# Side-chain substitutions in a nanobody designed against a Brevundimonas DUF1653 protein

## The starting interface

The starting design was a 120-residue nanobody (VHH), modelled across the loops, strands and a helix of a DUF1653 domain-containing protein from Brevundimonas. The structures and outcomes described here are model predictions, untested by experiment. Residues are numbered sequentially along each chain, not by an antibody scheme.

Target sequence, possibly one domain of the protein: MSSVEETGAVFAHDVDMTGVARFRHFGAEGPLYEILGPSGDDRVRIRVVQSGEELTYPAAAARQDPRA

Starting nanobody: EVQLVESGGGLVQAGGSLRLSCAASGFTFEIFPKTWYRQAPGKEREWVAAIIGPRITLYADSVKGRFTISRDNSKNTVYLQMNSLKPEDTAVYYCNVKQLVNPGGSAAYWGQGTQVTVSS

Folding the sequences together gives this model.
């Protein structure tokens, strides 16, 4: 998995978090969260936009959650 | 396979309360986001509330302060307590959960919905 290149692409557990791609919805049309980086085995740290709260979240879910 | 069953809908007068339930079977759902949506006739489906992990609860602005989402892991059930109901809350309410599937993916599951009708 590539995490660095000329445009500053950033990935965590195959989850693209480059620039605006780091913002996702919890499911279809759900609330927004921001991906902050990796957080253990196949997990990412996220921040809930509405509340500012952070949690560890399954990377498999983030991979398939809709982009903002 | 995950199955979700919503219940608790009904007819209630404005200002009243209802408690919706979403019972899940076929998986442990402690870690996954659980979400309530609603859809009124002729309108697009709208997100209402979500519970993420054990304690993070989120609400749409239109329901904040009136609705409370909660869960009971021993019963694999998510609840939506709806207070101070208004006619504009009239809709079919759906629960939605996400589950990890092997290898490395996830899937979203929907219930059949429960009708809430708020009379003025």
């Amino acid at each position: 998995m590539s995490s660095v290149e000329e445009t500053g692409a950033v990935f965590a557990h195959d989850v693209d978090m480059t620039g605006v791609a780091r913002f996702r919805h919890f499911g279809a049309e759900g609330p927004l969260y921001e991906i902050l980086g990796p957080s253990g085995d196949d997990r990412v740290r996220i921040r809930v936009v509405q509340s500012g709260e952070e949690l560890t979240y399954p990377a498999a879910a983030a991979r398939q959650d809709p982009r903002a | 396979e995950v199955q979700l069953v919503e219940s608790g809908g009904g007819l209630v007068q404005a200002g009243g309360s209802l408690r919706l339930s979403c019972a899940a079977s076929g998986f442990t759902f402690e870690i996954f986001p659980k979400t309530w949506y609603r859809q009124a006739p002729g309108k697009e489906r709208e997100w209402v509330a979500a519970i993420i992990g054990p304690r993070i609860t989120l609400y749409a602005d239109s329901v904040k302060g009136r609705f409370t989402i909660s869960r009971d892991n021993s019963k694999n059930t998510v609840y939506l307590q709806m207070n101070s109901l208004k006619p504009e809350d009239t809709a079919v309410y759906y629960c939605n959960v996400k589950q990890l599937v092997n290898p490395g993916g996830s899937a979203a599951y929907w219930g059949q919905g429960t009708q809430v009708t708020v009379s003025s």

The binder's framework met a target loop, with Tyr37 hydrogen-bonded to the backbone of Ala28 and Trp47 resting on Gly30 and Pro31. In CDR1, Pro33 lay against the target's Phe26 and Tyr57. CDR2 placed Ile52 on Phe26, Ile56 on Val48 and Glu53, and Leu58 on Pro31, Val48 and Gln50, while its Tyr59 backbone hydrogen-bonded to Gln50. From CDR3, Lys98 touched the target's Ala61 and formed a salt bridge with Asp65, and Gly104 and Ser106 hydrogen-bonded to Arg63 and Gln64, respectively.

Each variant carried one substitution in the binder and was compared with the baseline, the best design up to that point.

## The CDR3 loop and position 58 of CDR2

In this binder, Gly105→Val was predicted to leave binding about the same. The CDR3 glycine had grazed the target's Ala60 and Gln64, and valine only brushed Ala60. The added side chain apparently found little surface to bury, and the baseline stayed as it was.

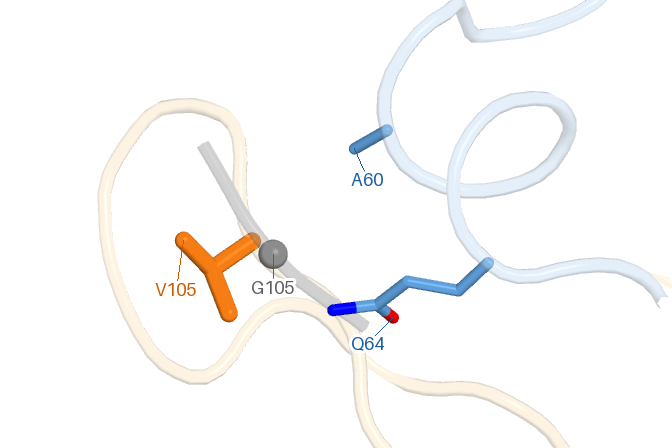
Gly105→Val beside target Ala60 and Gln64, with the old residue in gray, the new one in orange and the target's residues in blue. The close-ups each come from a single predicted structure, whose polar contacts are dashed; some don't hold up in repeat predictions, and the text doesn't count them.

Against the baseline, the Ser106→Val variant roughly tied on predicted affinity. Serine had hydrogen-bonded to the target's Gln64 through both backbone and side chain. Valine kept the backbone bond and packed against Ala60 and Gln64, so nonpolar contact may have compensated for the missing hydroxyl. Elsewhere, binder Leu58 reached target Phe26, but Lys98 left Ala61 and binder Glu44 approached the like-charged Glu29. Serine was retained.

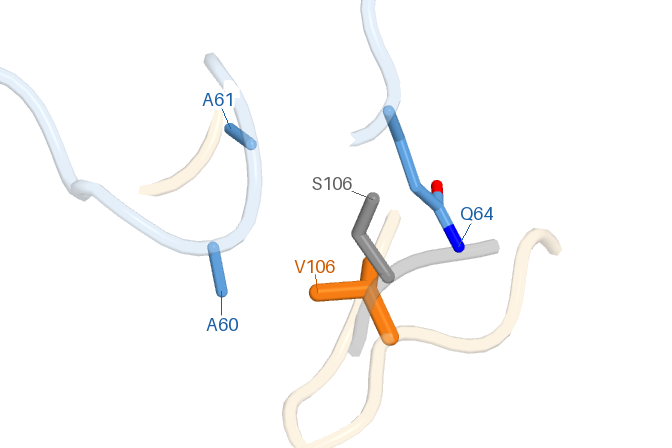
Ser106→Val with target Ala60, Ala61 and Gln64.

Following Leu58→Met, the complex showed impaired binding in the model. This CDR2 leucine had sat against the target's Pro31, Val48 and Gln50, whereas the variant could not be placed with confidence. Methionine is also hydrophobic, but its unbranched, flexible chain may have matched that surface less well.

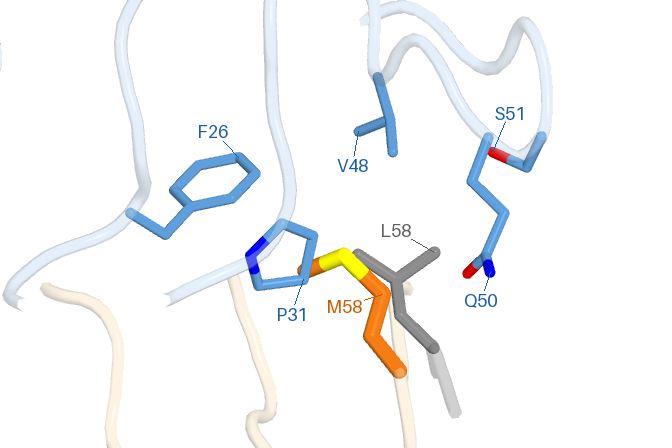
Leu58→Met with target Phe26, Pro31, Val48, Gln50 and Ser51.

Leu58→Tyr was also predicted to reduce binding. No reliable binding arrangement emerged, so its contacts were unknown. A rigid aromatic ring with a polar tip was plausibly too bulky for the space leucine had occupied.

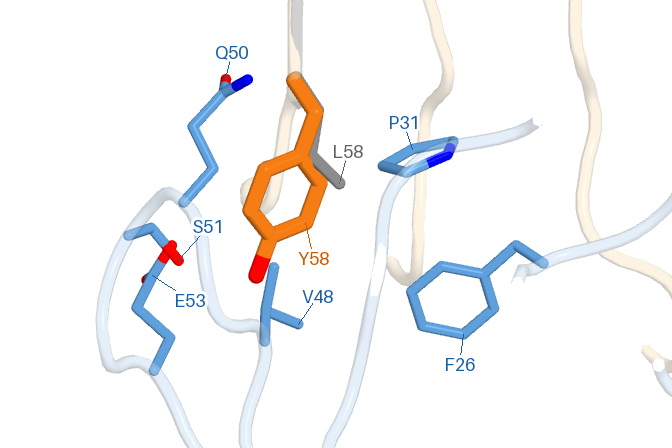
Leu58→Tyr, laid onto the earlier design's pose, with target Phe26, Pro31, Val48, Gln50, Ser51 and Glu53.

Against the same baseline, the Leu58→Gly variant lost on computed affinity, again without a dependable pose. Glycine has no side chain to cover the target's Pro31 and Val48. Together with methionine and tyrosine, it suggested that the site needed hydrophobic bulk of a particular shape, and leucine remained.

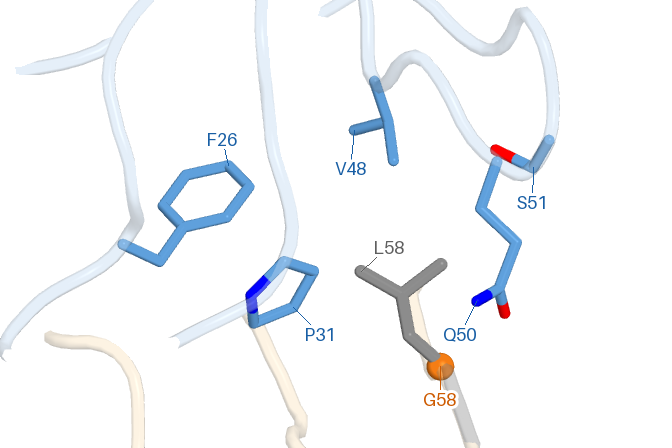
Leu58→Gly, laid onto the earlier design's pose, with target Phe26, Pro31, Val48, Gln50 and Ser51.

Following Ser106→Arg, predicted binding was impaired and the substitution was dropped. Serine's hydrogen bonding to the target's Gln64 gave way to an uncertain pose. Since valine had been tolerated, the difficulty probably lay in arginine's length or charge beside the target helix, more than in the absent hydroxyl.

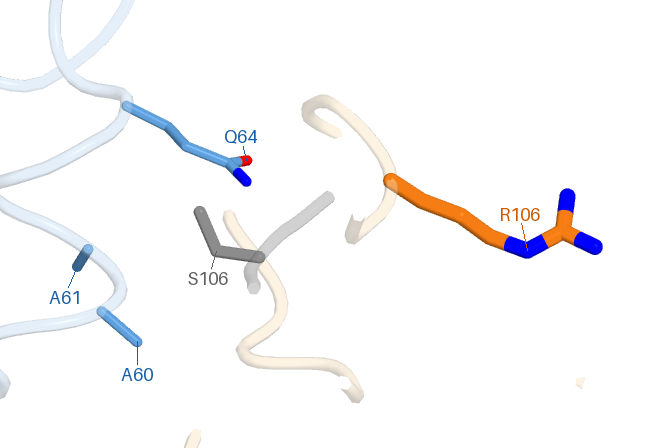
Ser106→Arg, laid onto the earlier design's pose, with target Ala60, Ala61 and Gln64.

## CDR1 position 29 and the flanks of CDR2 and CDR3

In this binder, Phe29→Gly was predicted to boost binding, and the variant became the baseline. Neither residue at this CDR1 position made steady contact with the target. However, the binder's Phe32 now packed against target Tyr57, which Pro33 no longer touched, and Ser106 gained a hydrogen bond to the backbone of target Ala60. The effect was presumably indirect, with glycine allowing the loop to settle differently.

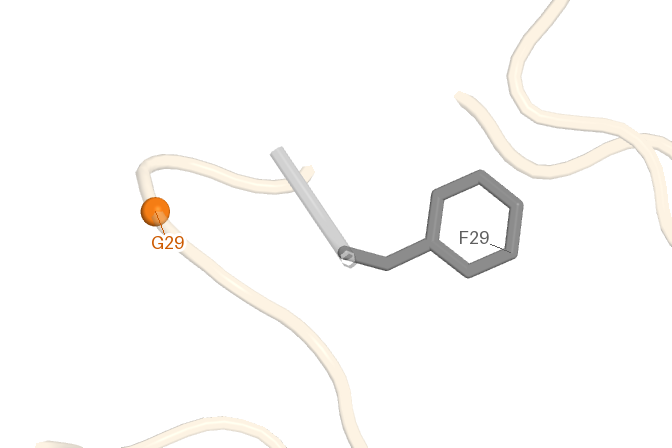
Phe29→Gly, with the old binder laid onto the new pose and no target residue close enough to be drawn.

Against this new baseline, the Ile56→Leu variant lost on modelled affinity and was set aside. The CDR2 isoleucine had by now been lying on the target's Glu53 and Leu55, and leucine kept only Leu55. Binder Ile52 and Leu58 gained contact with target Tyr57 and Phe26, respectively, while Pro33 lost Phe26. Moving the side-chain branch outward by one carbon may have spoiled the fit along the target strand.

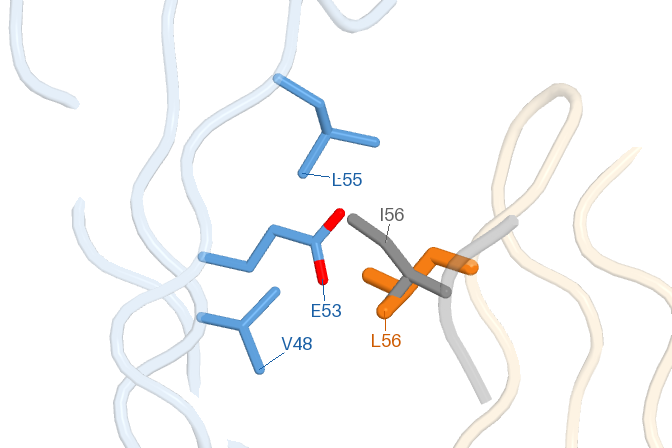
Ile56→Leu with target Val48, Glu53 and Leu55.

Following Ala108→Ser, the complex showed weaker predicted binding, so alanine stayed. Neither side chain at this CDR3 position engaged the target consistently. Binder Glu30 gained a salt bridge with target Arg43, and Leu58 met Phe26 as Pro33 left it. These shifts did not clearly explain the result.

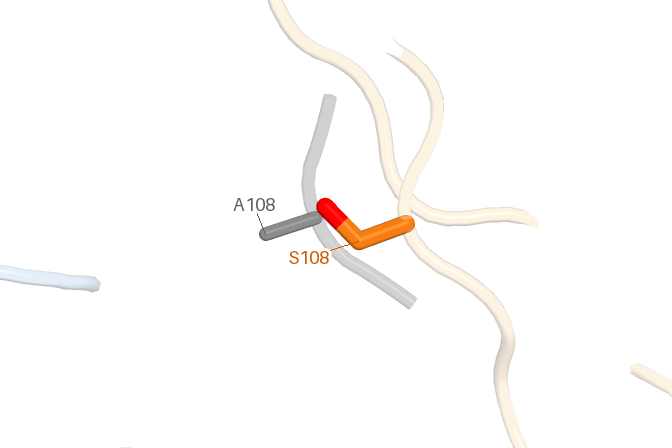
Ala108→Ser, with no target residue close enough to be drawn.

Arg55→Gly in CDR2 was likewise expected to reduce binding, and was not kept. Neither residue had a stable contact with the target. Binder Glu30 paired with target Arg43 and Trp47 touched Glu29, but Pro33 and Leu100 lost their packing on target Phe26 and Pro58, and binder Glu44 drew near Glu29. Lost packing and charge repulsion may have contributed, although neither was isolated.

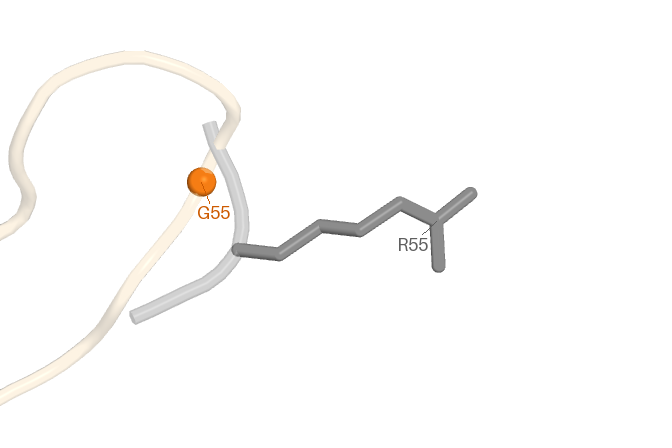
Arg55→Gly, with no target residue close enough to be drawn.

Against the baseline, the Ser106→Leu variant lost heavily on predicted affinity. Serine had been hydrogen-bonding to the target's Gln64 and the Ala60 backbone, whereas leucine yielded no trustworthy pose. Leucine is uncharged, so size offered the simplest explanation covering both it and arginine. The compact valine had been accommodated, although on the earlier baseline.

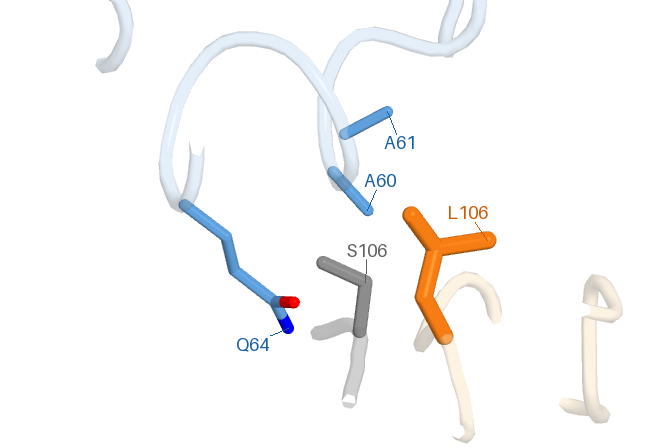
Ser106→Leu, laid onto the earlier design's pose, with target Ala60, Ala61 and Gln64.

## The surface around target Phe26 and Tyr57

Following Pro33→Ala, the complex showed improved binding in the model, and this variant became the baseline. The CDR1 proline had rested on the target's Phe26, while alanine made no lasting contact. Binder Ile52 also lost target Leu55, and Ser106 lost its bond to the Ala60 backbone. The contacts therefore did not explain the gain, though releasing proline's backbone constraint may have helped. The result also cast doubt on the lost Pro33 contact as a cause of earlier declines.

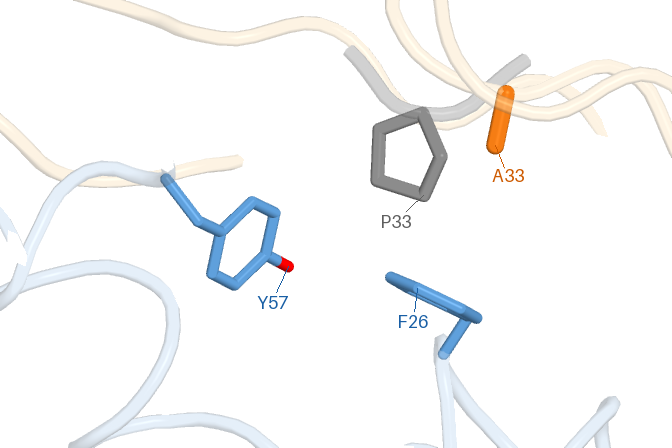
Pro33→Ala with target Phe26 and Tyr57.

In this binder, Phe32→Ile was predicted to make little difference to binding. The CDR1 phenylalanine had covered the target's Phe26, Leu55 and Tyr57. Isoleucine lay on Tyr57 and Pro58, and binder Ser106 gained contact with Ala61. Hydrophobic packing on Tyr57 thus seemed sufficient without an aromatic ring, but phenylalanine was kept.

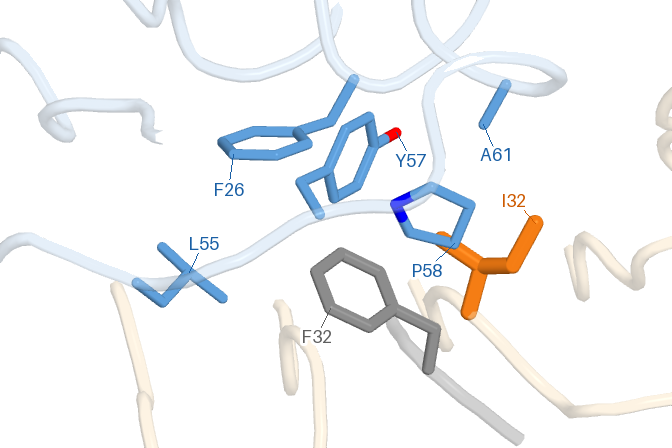
Phe32→Ile with target Phe26, Leu55, Tyr57, Pro58 and Ala61.

Against the baseline, the Leu58→Ser variant fell far behind on computed affinity and was discarded. Leucine had still packed against the target's Pro31, Val48 and Gln50, but the serine variant could not be reliably positioned. A small polar side chain presumably left this largely nonpolar patch uncovered, as glycine would have.

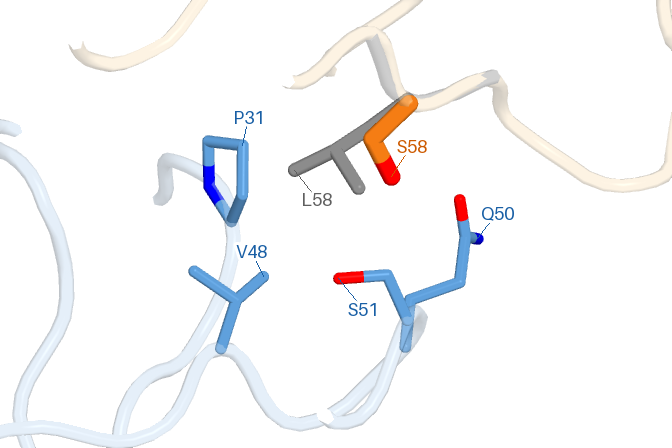
Leu58→Ser, laid onto the earlier design's pose, with target Pro31, Val48, Gln50 and Ser51.

Following Lys98→Arg, predicted binding improved, and the variant became the baseline. The CDR3 lysine had formed a salt bridge with the target's Asp65. Arginine preserved it and added a hydrogen bond to target Tyr57. Its broad guanidinium group can donate hydrogen bonds in several directions, which probably let it serve both partners at once.

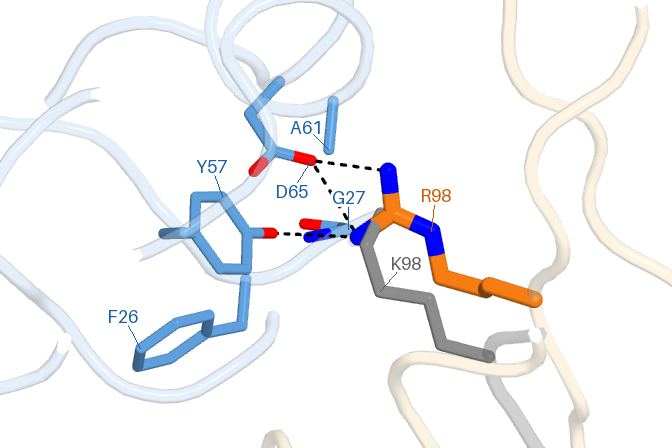
Lys98→Arg with target Phe26, Gly27, Tyr57, Ala61 and Asp65.

In this later binder, Arg55→Gly was predicted to leave binding essentially unaltered, and arginine was retained. It had only skimmed the target's Glu53 and Glu54, and glycine made no regular contact. Binder Trp47 gained packing on target Glu29, while the salt bridge from Arg45 to Glu29 and the backbone bond from Tyr59 to Gln50 were lost. The same substitution had been unfavorable earlier, suggesting that its effect depended on the rest of the binder.

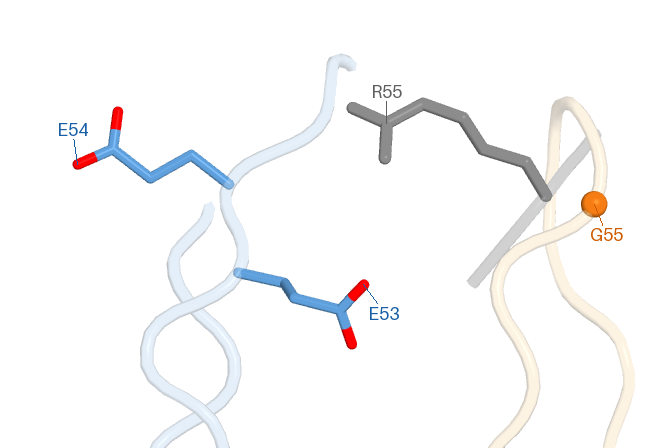
Arg55→Gly with target Glu53 and Glu54.

## The assembled interface

The best design carried Phe29→Gly + Pro33→Ala + Lys98→Arg. Its predicted binding was far better than that of the starting design, and its interface was modelled with confidence.

Final nanobody: EVQLVESGGGLVQAGGSLRLSCAASGFTGEIFAKTWYRQAPGKEREWVAAIIGPRITLYADSVKGRFTISRDNSKNTVYLQMNSLKPEDTAVYYCNVRQLVNPGGSAAYWGQGTQVTVSS

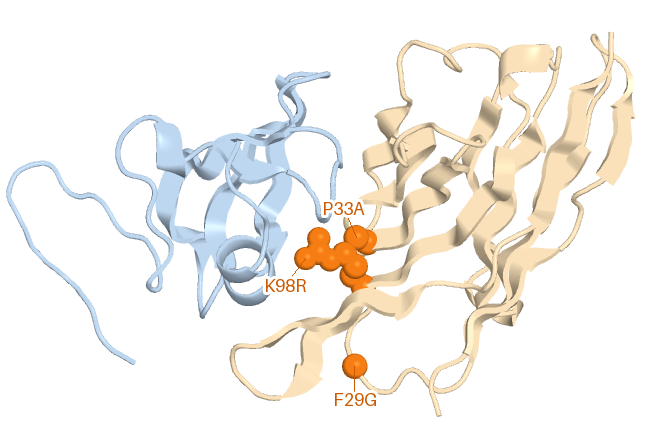
The whole final complex, with the target in pale blue, the binder in pale orange and the side chains that differ from the start as orange spheres.

The predictions favored a hydrophobic core edged with polar contacts. Binder position 58 called for leucine, which finally covered the target's Phe26, Pro31 and Val48. Isoleucine was preferred to leucine at position 56, against Glu53 and Leu55, while either phenylalanine or isoleucine served at position 32, against Tyr57 and Pro58. Arginine was favored at position 98, linking the target's Asp65 and Tyr57, and a compact residue at position 106, beside Gln64. Glycine at position 29 and alanine at position 33 appeared to help indirectly.

Other contacts were present but were never probed by substitution. Binder Tyr37 and Trp47 held the target loop from Ala28 to Pro31, Ile52 lay on Phe26 and Tyr57, and Leu100 on Pro58. Binder Glu30 and Arg45 formed salt bridges with Arg43 and Glu29, and the backbones of Tyr59 and Gly104 hydrogen-bonded to Gln50 and Arg63.

The predictions argued most strongly against serine at binder position 58 and leucine at position 106, and more broadly against replacing Leu58 or lengthening the side chain at 106. They also disfavored serine at position 108 and gave no reason to remove Arg55, although neither position had a firm contact with the target.